The chemical problem at this site on phage tail protein E, from Pseudoroseomonas cervicalis, was one of mixed surfaces: greasy helical patches broken up by acidic side chains, next to a proline-rich loop. The binder was an 86-residue helical miniprotein.

Target: MTEHMDDTLTITLPQPVAANGAEYSELTLREPTIGDMIEMMKAKTDLEQTQKLISLCSGLPIPAVSKLPIRVVTQAADFFARFIPPSPPTGAK

Starting design: SPELSEEERIYIHARAWIYLMKKRRALFELREEGASREELIEALRGYLEEFRRRREEAEREGDEYALEVAEYVIEGIERMIEEVEQ

A model of the two together, with the target as the first chain:
């Protein structure tokens, strides 16, 4: 097995978020798969796409993700961006 | 575009999404610094002009990948302007 802890991000939430009878004090994100990217792109807006990707990679339900502070959401987006290659060679601008 | 592969479409969306989330972070920081609604719209219009120039360059160079990225970013920035104006 070659997956290691540096392919994850754990964020301690400034306040717990609650949904579906559960409370969450941490957000733990794994590296997204191609399938996760395809699913997140079905959402209409960039914010909804980010929320979807967070849900897919953390296991948090969407109602909990929708309560996350914006700075946590953008921090998650920065983490995910690290796994996206710069572009195919011909379209790299 | 019907000539782009599914993999290329995924990369186009992902690249545009990165640009858009960076702009959302920039707007959040401006708001934290006390920027007015009009100042936020002005910043967004500057970003819009930037990506319109990138679209023109991509068209001129025949760079279909960069063209599609710019089009998605433009649409997203236009949506952000509407959100701020609401």
């Amino acid at each position: 097995m070659t997956e290691h802890m540096d392919d994850t991000l754990t964020i301690t939430l400034p306040q717990p978020v609650a949904a579906n009878g559960a409370e969450y004090s941490e957000l733990t994100l794994r590296e997204p798969t191609i399938g996760d990217m395809i699913e997140m792109m079905k959402a209409k807006t960039d914010l909804e796409q980010t929320q979807k990707l967070i849900s897919l990679c953390s296991g948090l339900p969407i109602p909990a993700v929708s309560k996350l502070p914006i700075r946590v959401v953008t921090q998650a987006a920065d983490f995910f961006a690290r796994f996206i290659p710069p572009s195919p060679p011909t379209g790299a601008k | 575009s019907p000539e782009l592969s599914e993999e290329e479409r995924i990369y186009i969306h992902a690249r545009a999404w990165i640009y858009l989330m960076k702009k959302r972070r920039a707007l959040f920081e401006l708001r934290e610094e006390g920027a007015s609604r009009e100042e936020l719209i002005e910043a967004l219009r500057g970003y819009l002009e930037e990506f319109r120039r990138r679209r023109e360059e991509a068209e001129r160079e025949g760079d279909e990948y960069a063209l599609e990225v710019a089009e998605y970013v433009i649409e997203g920035i236009e949506r952000m302007i509407e959100e701020v104006e609401q």

Nothing here was measured: the structures are predictions, and each binding verdict reflects how a model rated the interface. Every variant was built on the best design so far and compared with it. Swapped residues are always the binder's, and the partners they touch are the target's.

The first variant combined p.Tyr11Trp and p.Arg25Lys in helix 1. Tyr11 had rested on Pro85 and Pro88 in the target's loop, while Arg25 had touched Thr74 and formed a salt bridge with Asp78. If I had to sum up the prediction in a word, it'd be better, and both swaps were carried forward. Trp11 kept those prolines and added Ile34, Ile84 and Pro89, while Lys25 preserved arginine's contacts. The broader ring plausibly helped, but the swaps weren't tested separately.

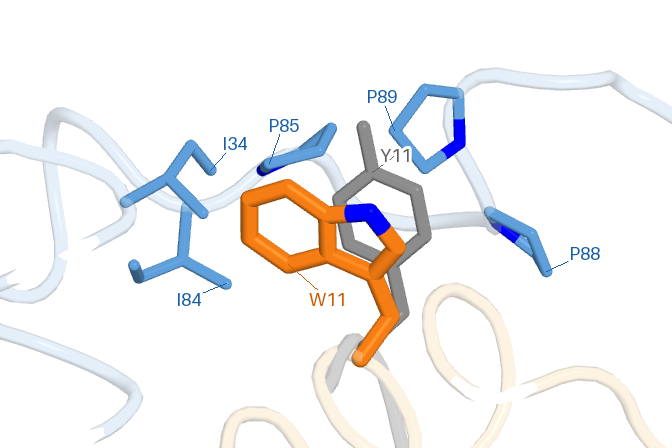
p.Tyr11Trp, with the old side chain gray, the new one orange, and target residues Ile34, Ile84, Pro85, Pro88 and Pro89 blue. Here and below, any dashes link polar atoms that lie close in one sampled model; the discussion ignores those that don't recur across predictions.

Next came p.Met21Ile with p.Phe28Leu, further along helix 1. Met21 had reached Asp46, Leu47, Thr50 and Ala77, and Phe28 had covered Ile70 and Arg71. Per the model, the pair probably impaired recognition of the target, so it was dropped. Ile21 retained only Ala77, and Leu28 only Ile70. Lost reach seems the likely cause, though either swap could be responsible.

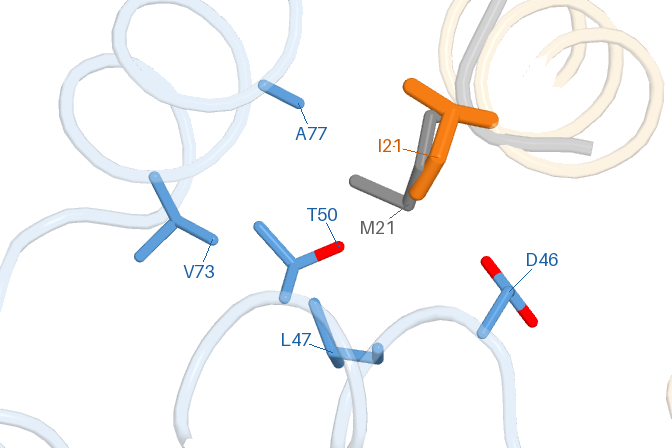
p.Met21Ile with target Asp46, Leu47, Thr50, Val73 and Ala77.

In helix 3, p.Glu82Arg reversed the charge of a residue with no steady target contact. I'd flag its predicted binding as probably indistinguishable from the best design so far, and it wasn't kept. Arg82 found no partner either, presumably leaving the charge irrelevant.

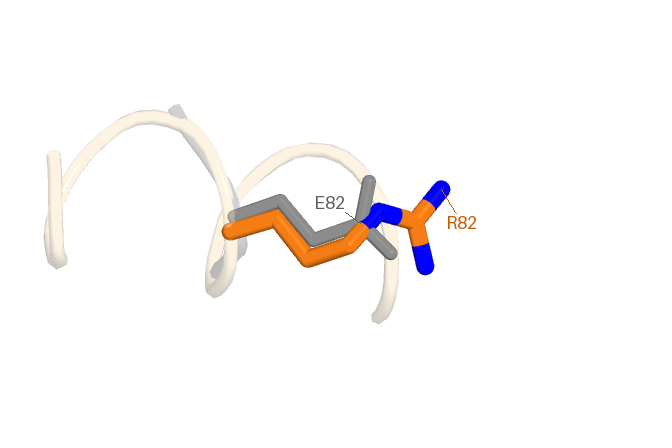
p.Glu82Arg, with no target residue near enough to draw.

Also in helix 3, p.Tyr65His replaced a ring that lay against Pro88. The computed binding call was an improvement, and this became the best design so far. His65 still touched Pro88, but its neighbors adjusted. The binder's Glu8 met Pro89, and Trp11 traded its packing on Ile34, Ile84 and Pro85 for Pro86 and a hydrogen bond to the Pro85 backbone. A smaller residue at 65 may have let the loop settle around the tryptophan.

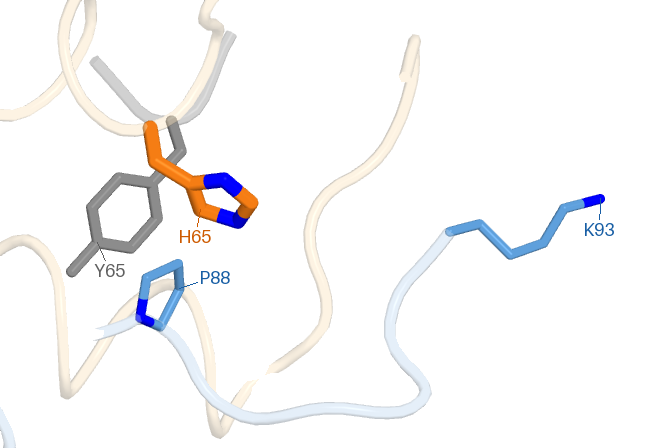
p.Tyr65His with target Pro88 and Lys93.

Back in helix 1, p.Arg15Lys changed a residue that by then leaned on Ile84. Judged against the best design so far, it conferred no real change in predicted binding and was left out. Lys15 touched Ile84 too, suggesting that the contact didn't need arginine's tip.

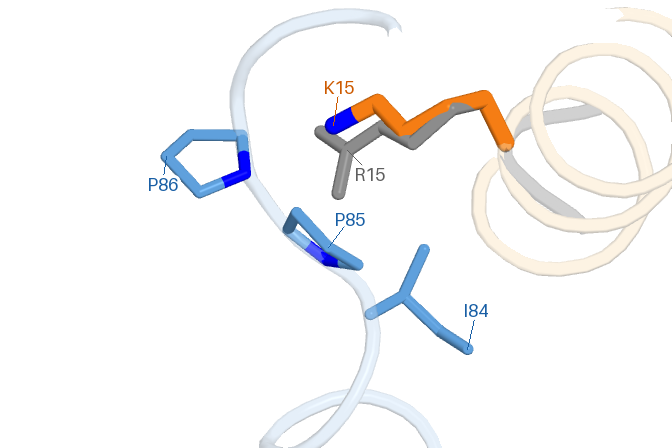
p.Arg15Lys with target Ile84, Pro85 and Pro86.

With p.His65Thr, the ring beside Pro88 gave way to a short, branched side chain. The modelled variant looked like neither a better nor a worse binder, so histidine stayed. Thr65 still met Pro88, which fits the idea that being smaller than tyrosine mattered more than having a ring.

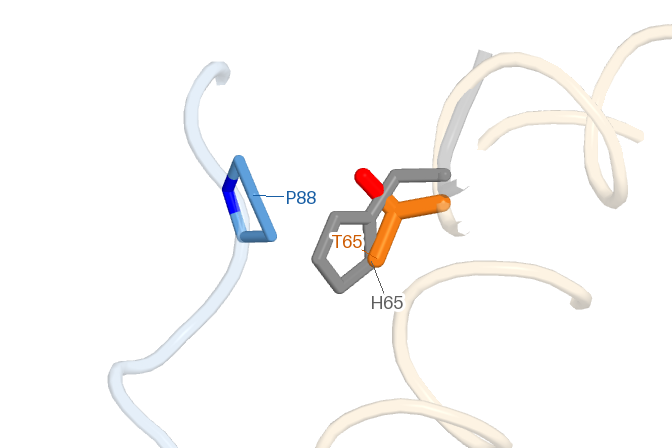
p.His65Thr with target Pro88.

Another helix 1 variant paired p.Glu8Val with p.Trp17Asp. Glu8 had touched Pro89. Trp17 had nestled among Met40, Asp46, Thr50, Leu53, Ala77 and Phe80, hydrogen bonding to Thr50. In short, the prediction was far worse, and the pair was discarded. The model couldn't place this binder with confidence, so there were no new contacts to read. I suspect Asp17, which would put a small anion in a largely greasy pocket beside the target's Asp46, but Val8 can't be cleared.

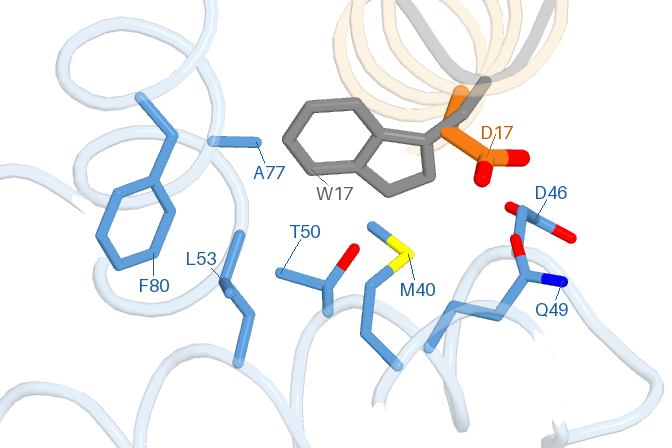
p.Trp17Asp, overlaid on the earlier design's pose, with target Met40, Asp46, Gln49, Thr50, Leu53, Ala77 and Phe80.

In the binder's N-terminal loop, p.Glu3Asp shortened an acid that had no regular partner. According to the model, recognition probably stayed intact, and the swap wasn't adopted. Asp3 also stayed off the target, as might be expected this far from the interface's center.

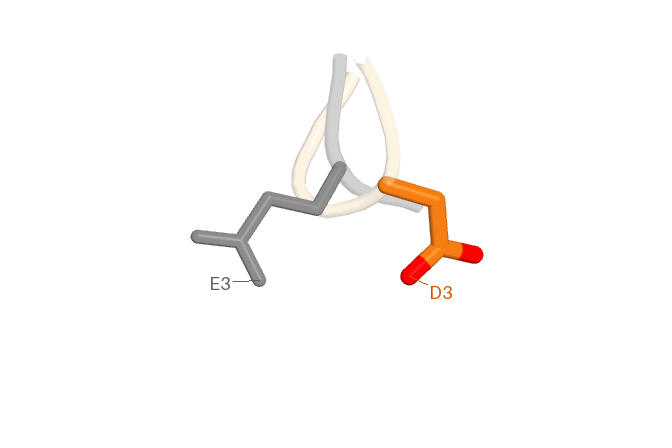
p.Glu3Asp, with no target residue within drawing range.

Then p.Arg9Tyr put a ring at a helix 1 position that had made no lasting contact. I'd mark this one as probably level with the best design so far in predicted binding, so Arg9 remained. Tyr9 did reach Met41, but that contact was apparently too peripheral to count.

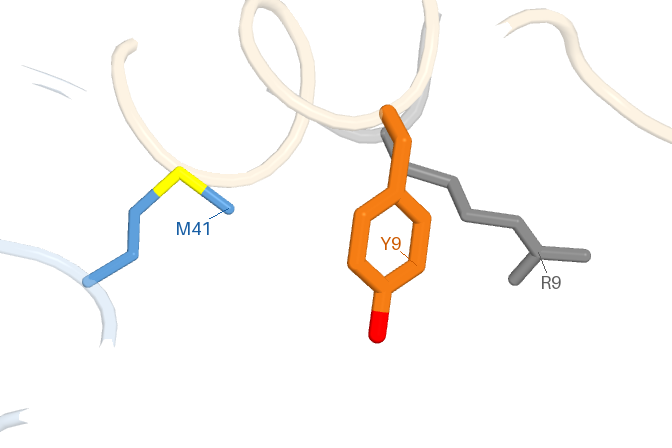
p.Arg9Tyr with target Met41.

Next door, p.Ile10Thr altered a side chain that sat against Ile38 and Met41. The computed call was weakened binding, and the swap was rejected. Thr10 touched Ile34, Met37 and Ile38 but lost Met41. The binder's Trp11 also lost Pro86 and its hydrogen bond to Pro85, while Glu8 left Pro89. A smaller, more polar residue probably suited this greasy patch poorly and shifted the end of the helix, despite new contacts around Ile34.

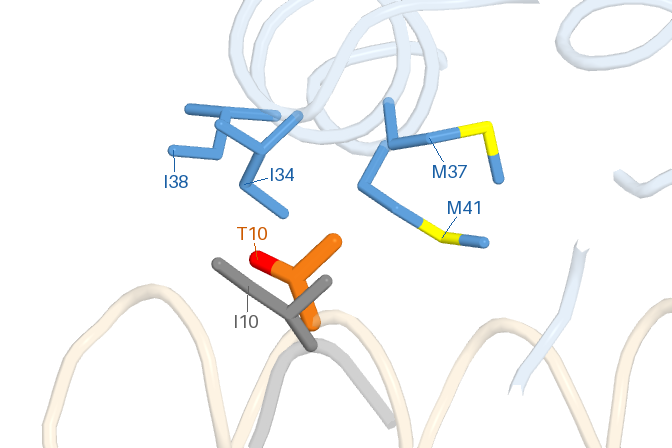
p.Ile10Thr with target Ile34, Met37, Ile38 and Met41.

With p.Arg15Ile, the residue against Ile84 lost its charge. Set against the best design so far, it made no difference to predicted binding and wasn't retained. Ile15 held the same contact, so arginine, lysine and isoleucine all seemed to supply enough hydrocarbon.

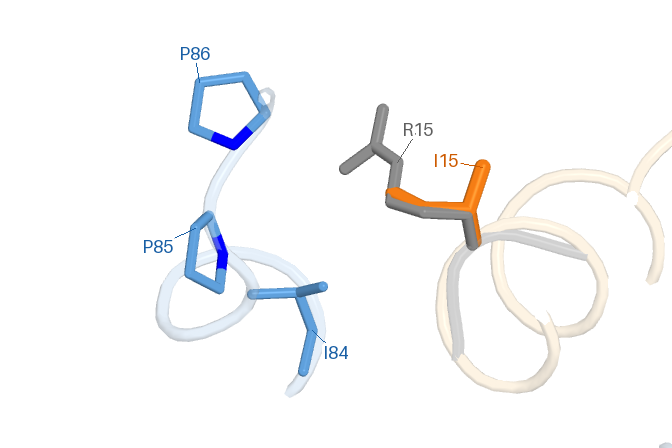
p.Arg15Ile with target Ile84, Pro85 and Pro86.

Midway along helix 1, p.Leu20Arg replaced a leucine lying against Asp46. This variant looked no stronger or weaker in the model, and leucine stayed. Arg20 still touched Asp46, without a salt bridge, and added a hydrogen bond to Gln49. Competition from water may have made that bond worth little.

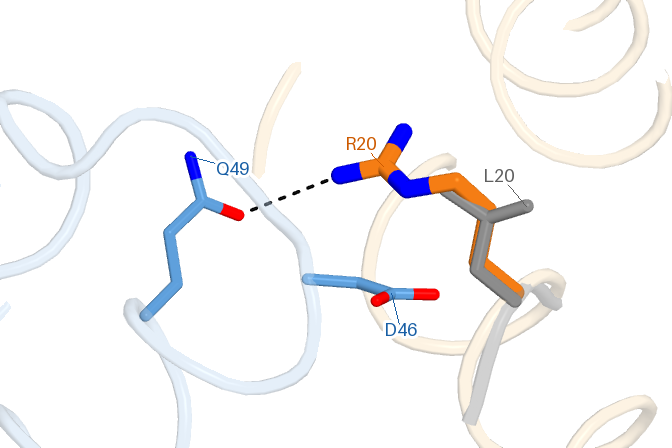
p.Leu20Arg with target Asp46 and Gln49.

The pair p.Arg9Leu and p.Phe28Trp changed one residue with no steady partner and one that covered Ile70 and Arg71. My one-word summary of the prediction would be neutral, and neither was kept. Leu9 stayed unengaged, while Trp28 held Ile70 and exchanged Arg71 for Leu47 and Thr74. Meanwhile the binder's Trp17 lost packing on Thr50 and Leu53, so gains and losses may have cancelled.

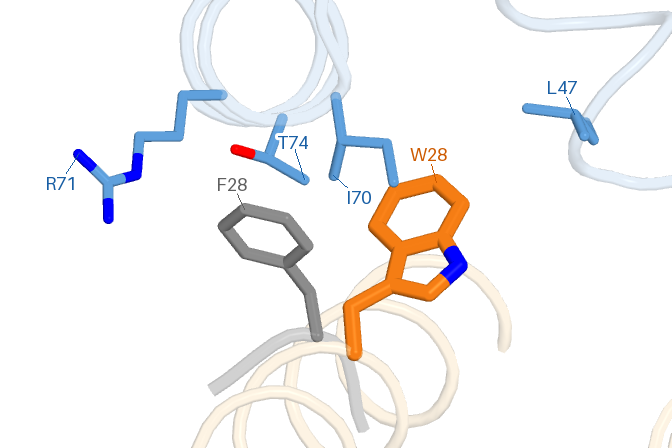
p.Phe28Trp with target Leu47, Ile70, Arg71 and Thr74.

Another variant joined p.Leu20Ser, at the Asp46 contact, with p.Arg45Lys, at a helix 2 position clear of the target. The model suggested that recognition was probably unaffected, and both were set aside. Ser20 touched and hydrogen bonded to Asp46, while Lys45 engaged nothing. Position 20 seemed indifferent to both size and polarity.

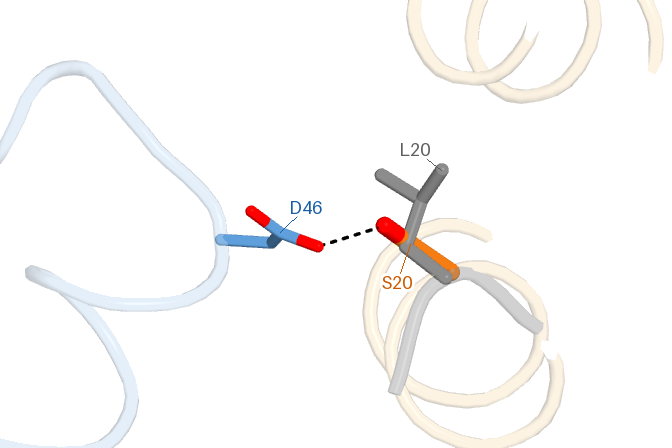
p.Leu20Ser with target Asp46.

In helix 1, p.Glu6Leu came with p.His13Asn. Glu6 had only grazed Ile38, and His13 had rested on Met41. I'd flag the pair as probably tied with the best design so far in predicted binding, and it went no further. Leu6 remained marginal, while Asn13 kept Met41 and hydrogen bonded to Gln49. Keeping Met41 covered may have been enough.

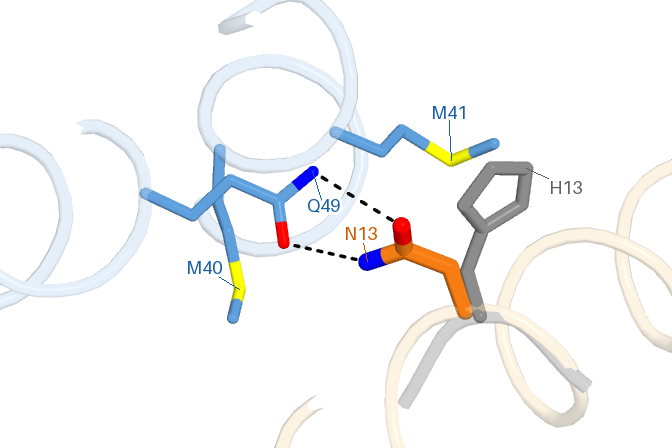
p.His13Asn with target Met40, Met41 and Gln49.

The same positions, by Ile38 and Met41, then received p.Glu6Arg and p.His13Phe. The computed binding call was unchanged, so the original residues stayed. Arg6 hardly reached Ile38, whereas Phe13 spread over Met40, Met41 and Gln49. The contacts don't explain why that wider coverage brought no gain.

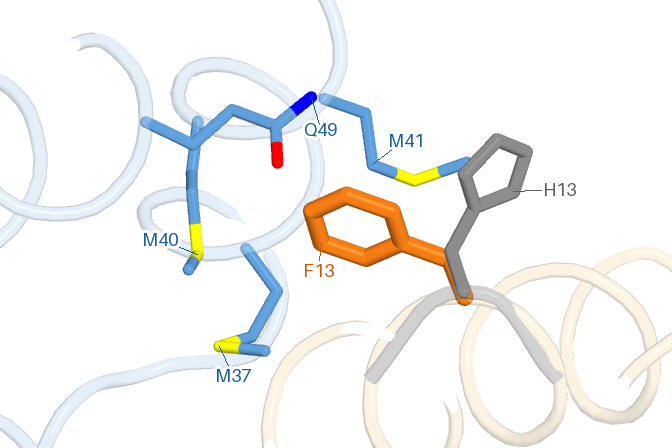
p.His13Phe with target Met37, Met40, Met41 and Gln49.

With p.Trp11Phe, a smaller ring replaced the indole that lay along Pro86, Ser87, Pro88 and Pro89 and hydrogen bonded to the backbone of Pro85 and Ser87. Compared with the best design so far, it conferred diminished predicted binding, and tryptophan stayed. Phe11 touched Pro85, Pro88 and Pro89 but made no hydrogen bonds, and the binder's Glu8 lost Pro89. Phenylalanine lacks both the indole's breadth and its NH donor, and either could have mattered.

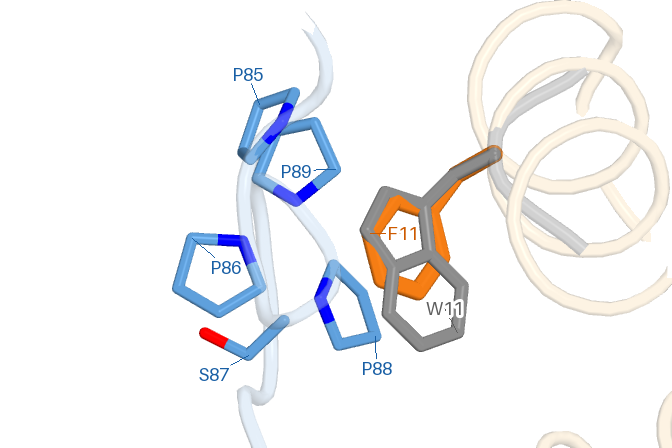
p.Trp11Phe with target Pro85, Pro86, Ser87, Pro88 and Pro89.

The best design overall carried p.Tyr11Trp, p.Arg25Lys and p.Tyr65His. It was predicted to bind far better than the starting design, with a confidently modelled interface.

Final design: SPELSEEERIWIHARAWIYLMKKRKALFELREEGASREELIEALRGYLEEFRRRREEAEREGDEHALEVAEYVIEGIERMIEEVEQ

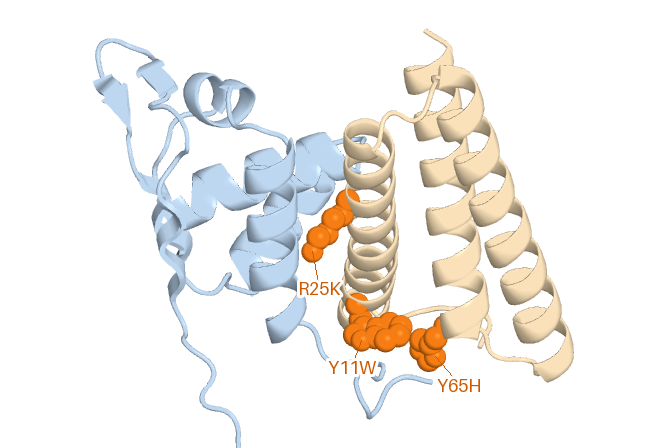
The whole final complex, target pale blue and binder pale orange, with side chains that differ from the start as orange spheres.

For this target, the predictions favor an interface carried mainly by helix 1. They favor tryptophan at binder position 11 against the proline-rich loop, with something smaller than tyrosine, such as histidine or threonine, at 65. Position 10 appears to need a hydrophobe like isoleucine for the target's Ile38 and Met41.

On evidence from paired swaps only, they also favor tryptophan at 17 in the pocket around the target's Thr50, Leu53 and Phe80, a long flexible methionine at 21, and an aromatic at 28. The binder's Arg24 and Lys25 paired with the target's Asp46 and Asp78, though removing those charges was never tested.

Binder positions 3, 6, 9, 13, 15, 20, 45 and 82 tolerated the swaps tried, and extra contacts at the rim brought no predicted gain. The things to avoid appear to be a small polar residue at 10, a smaller ring at 11, an acid in the pocket at 17, and trimming 21 and 28 together.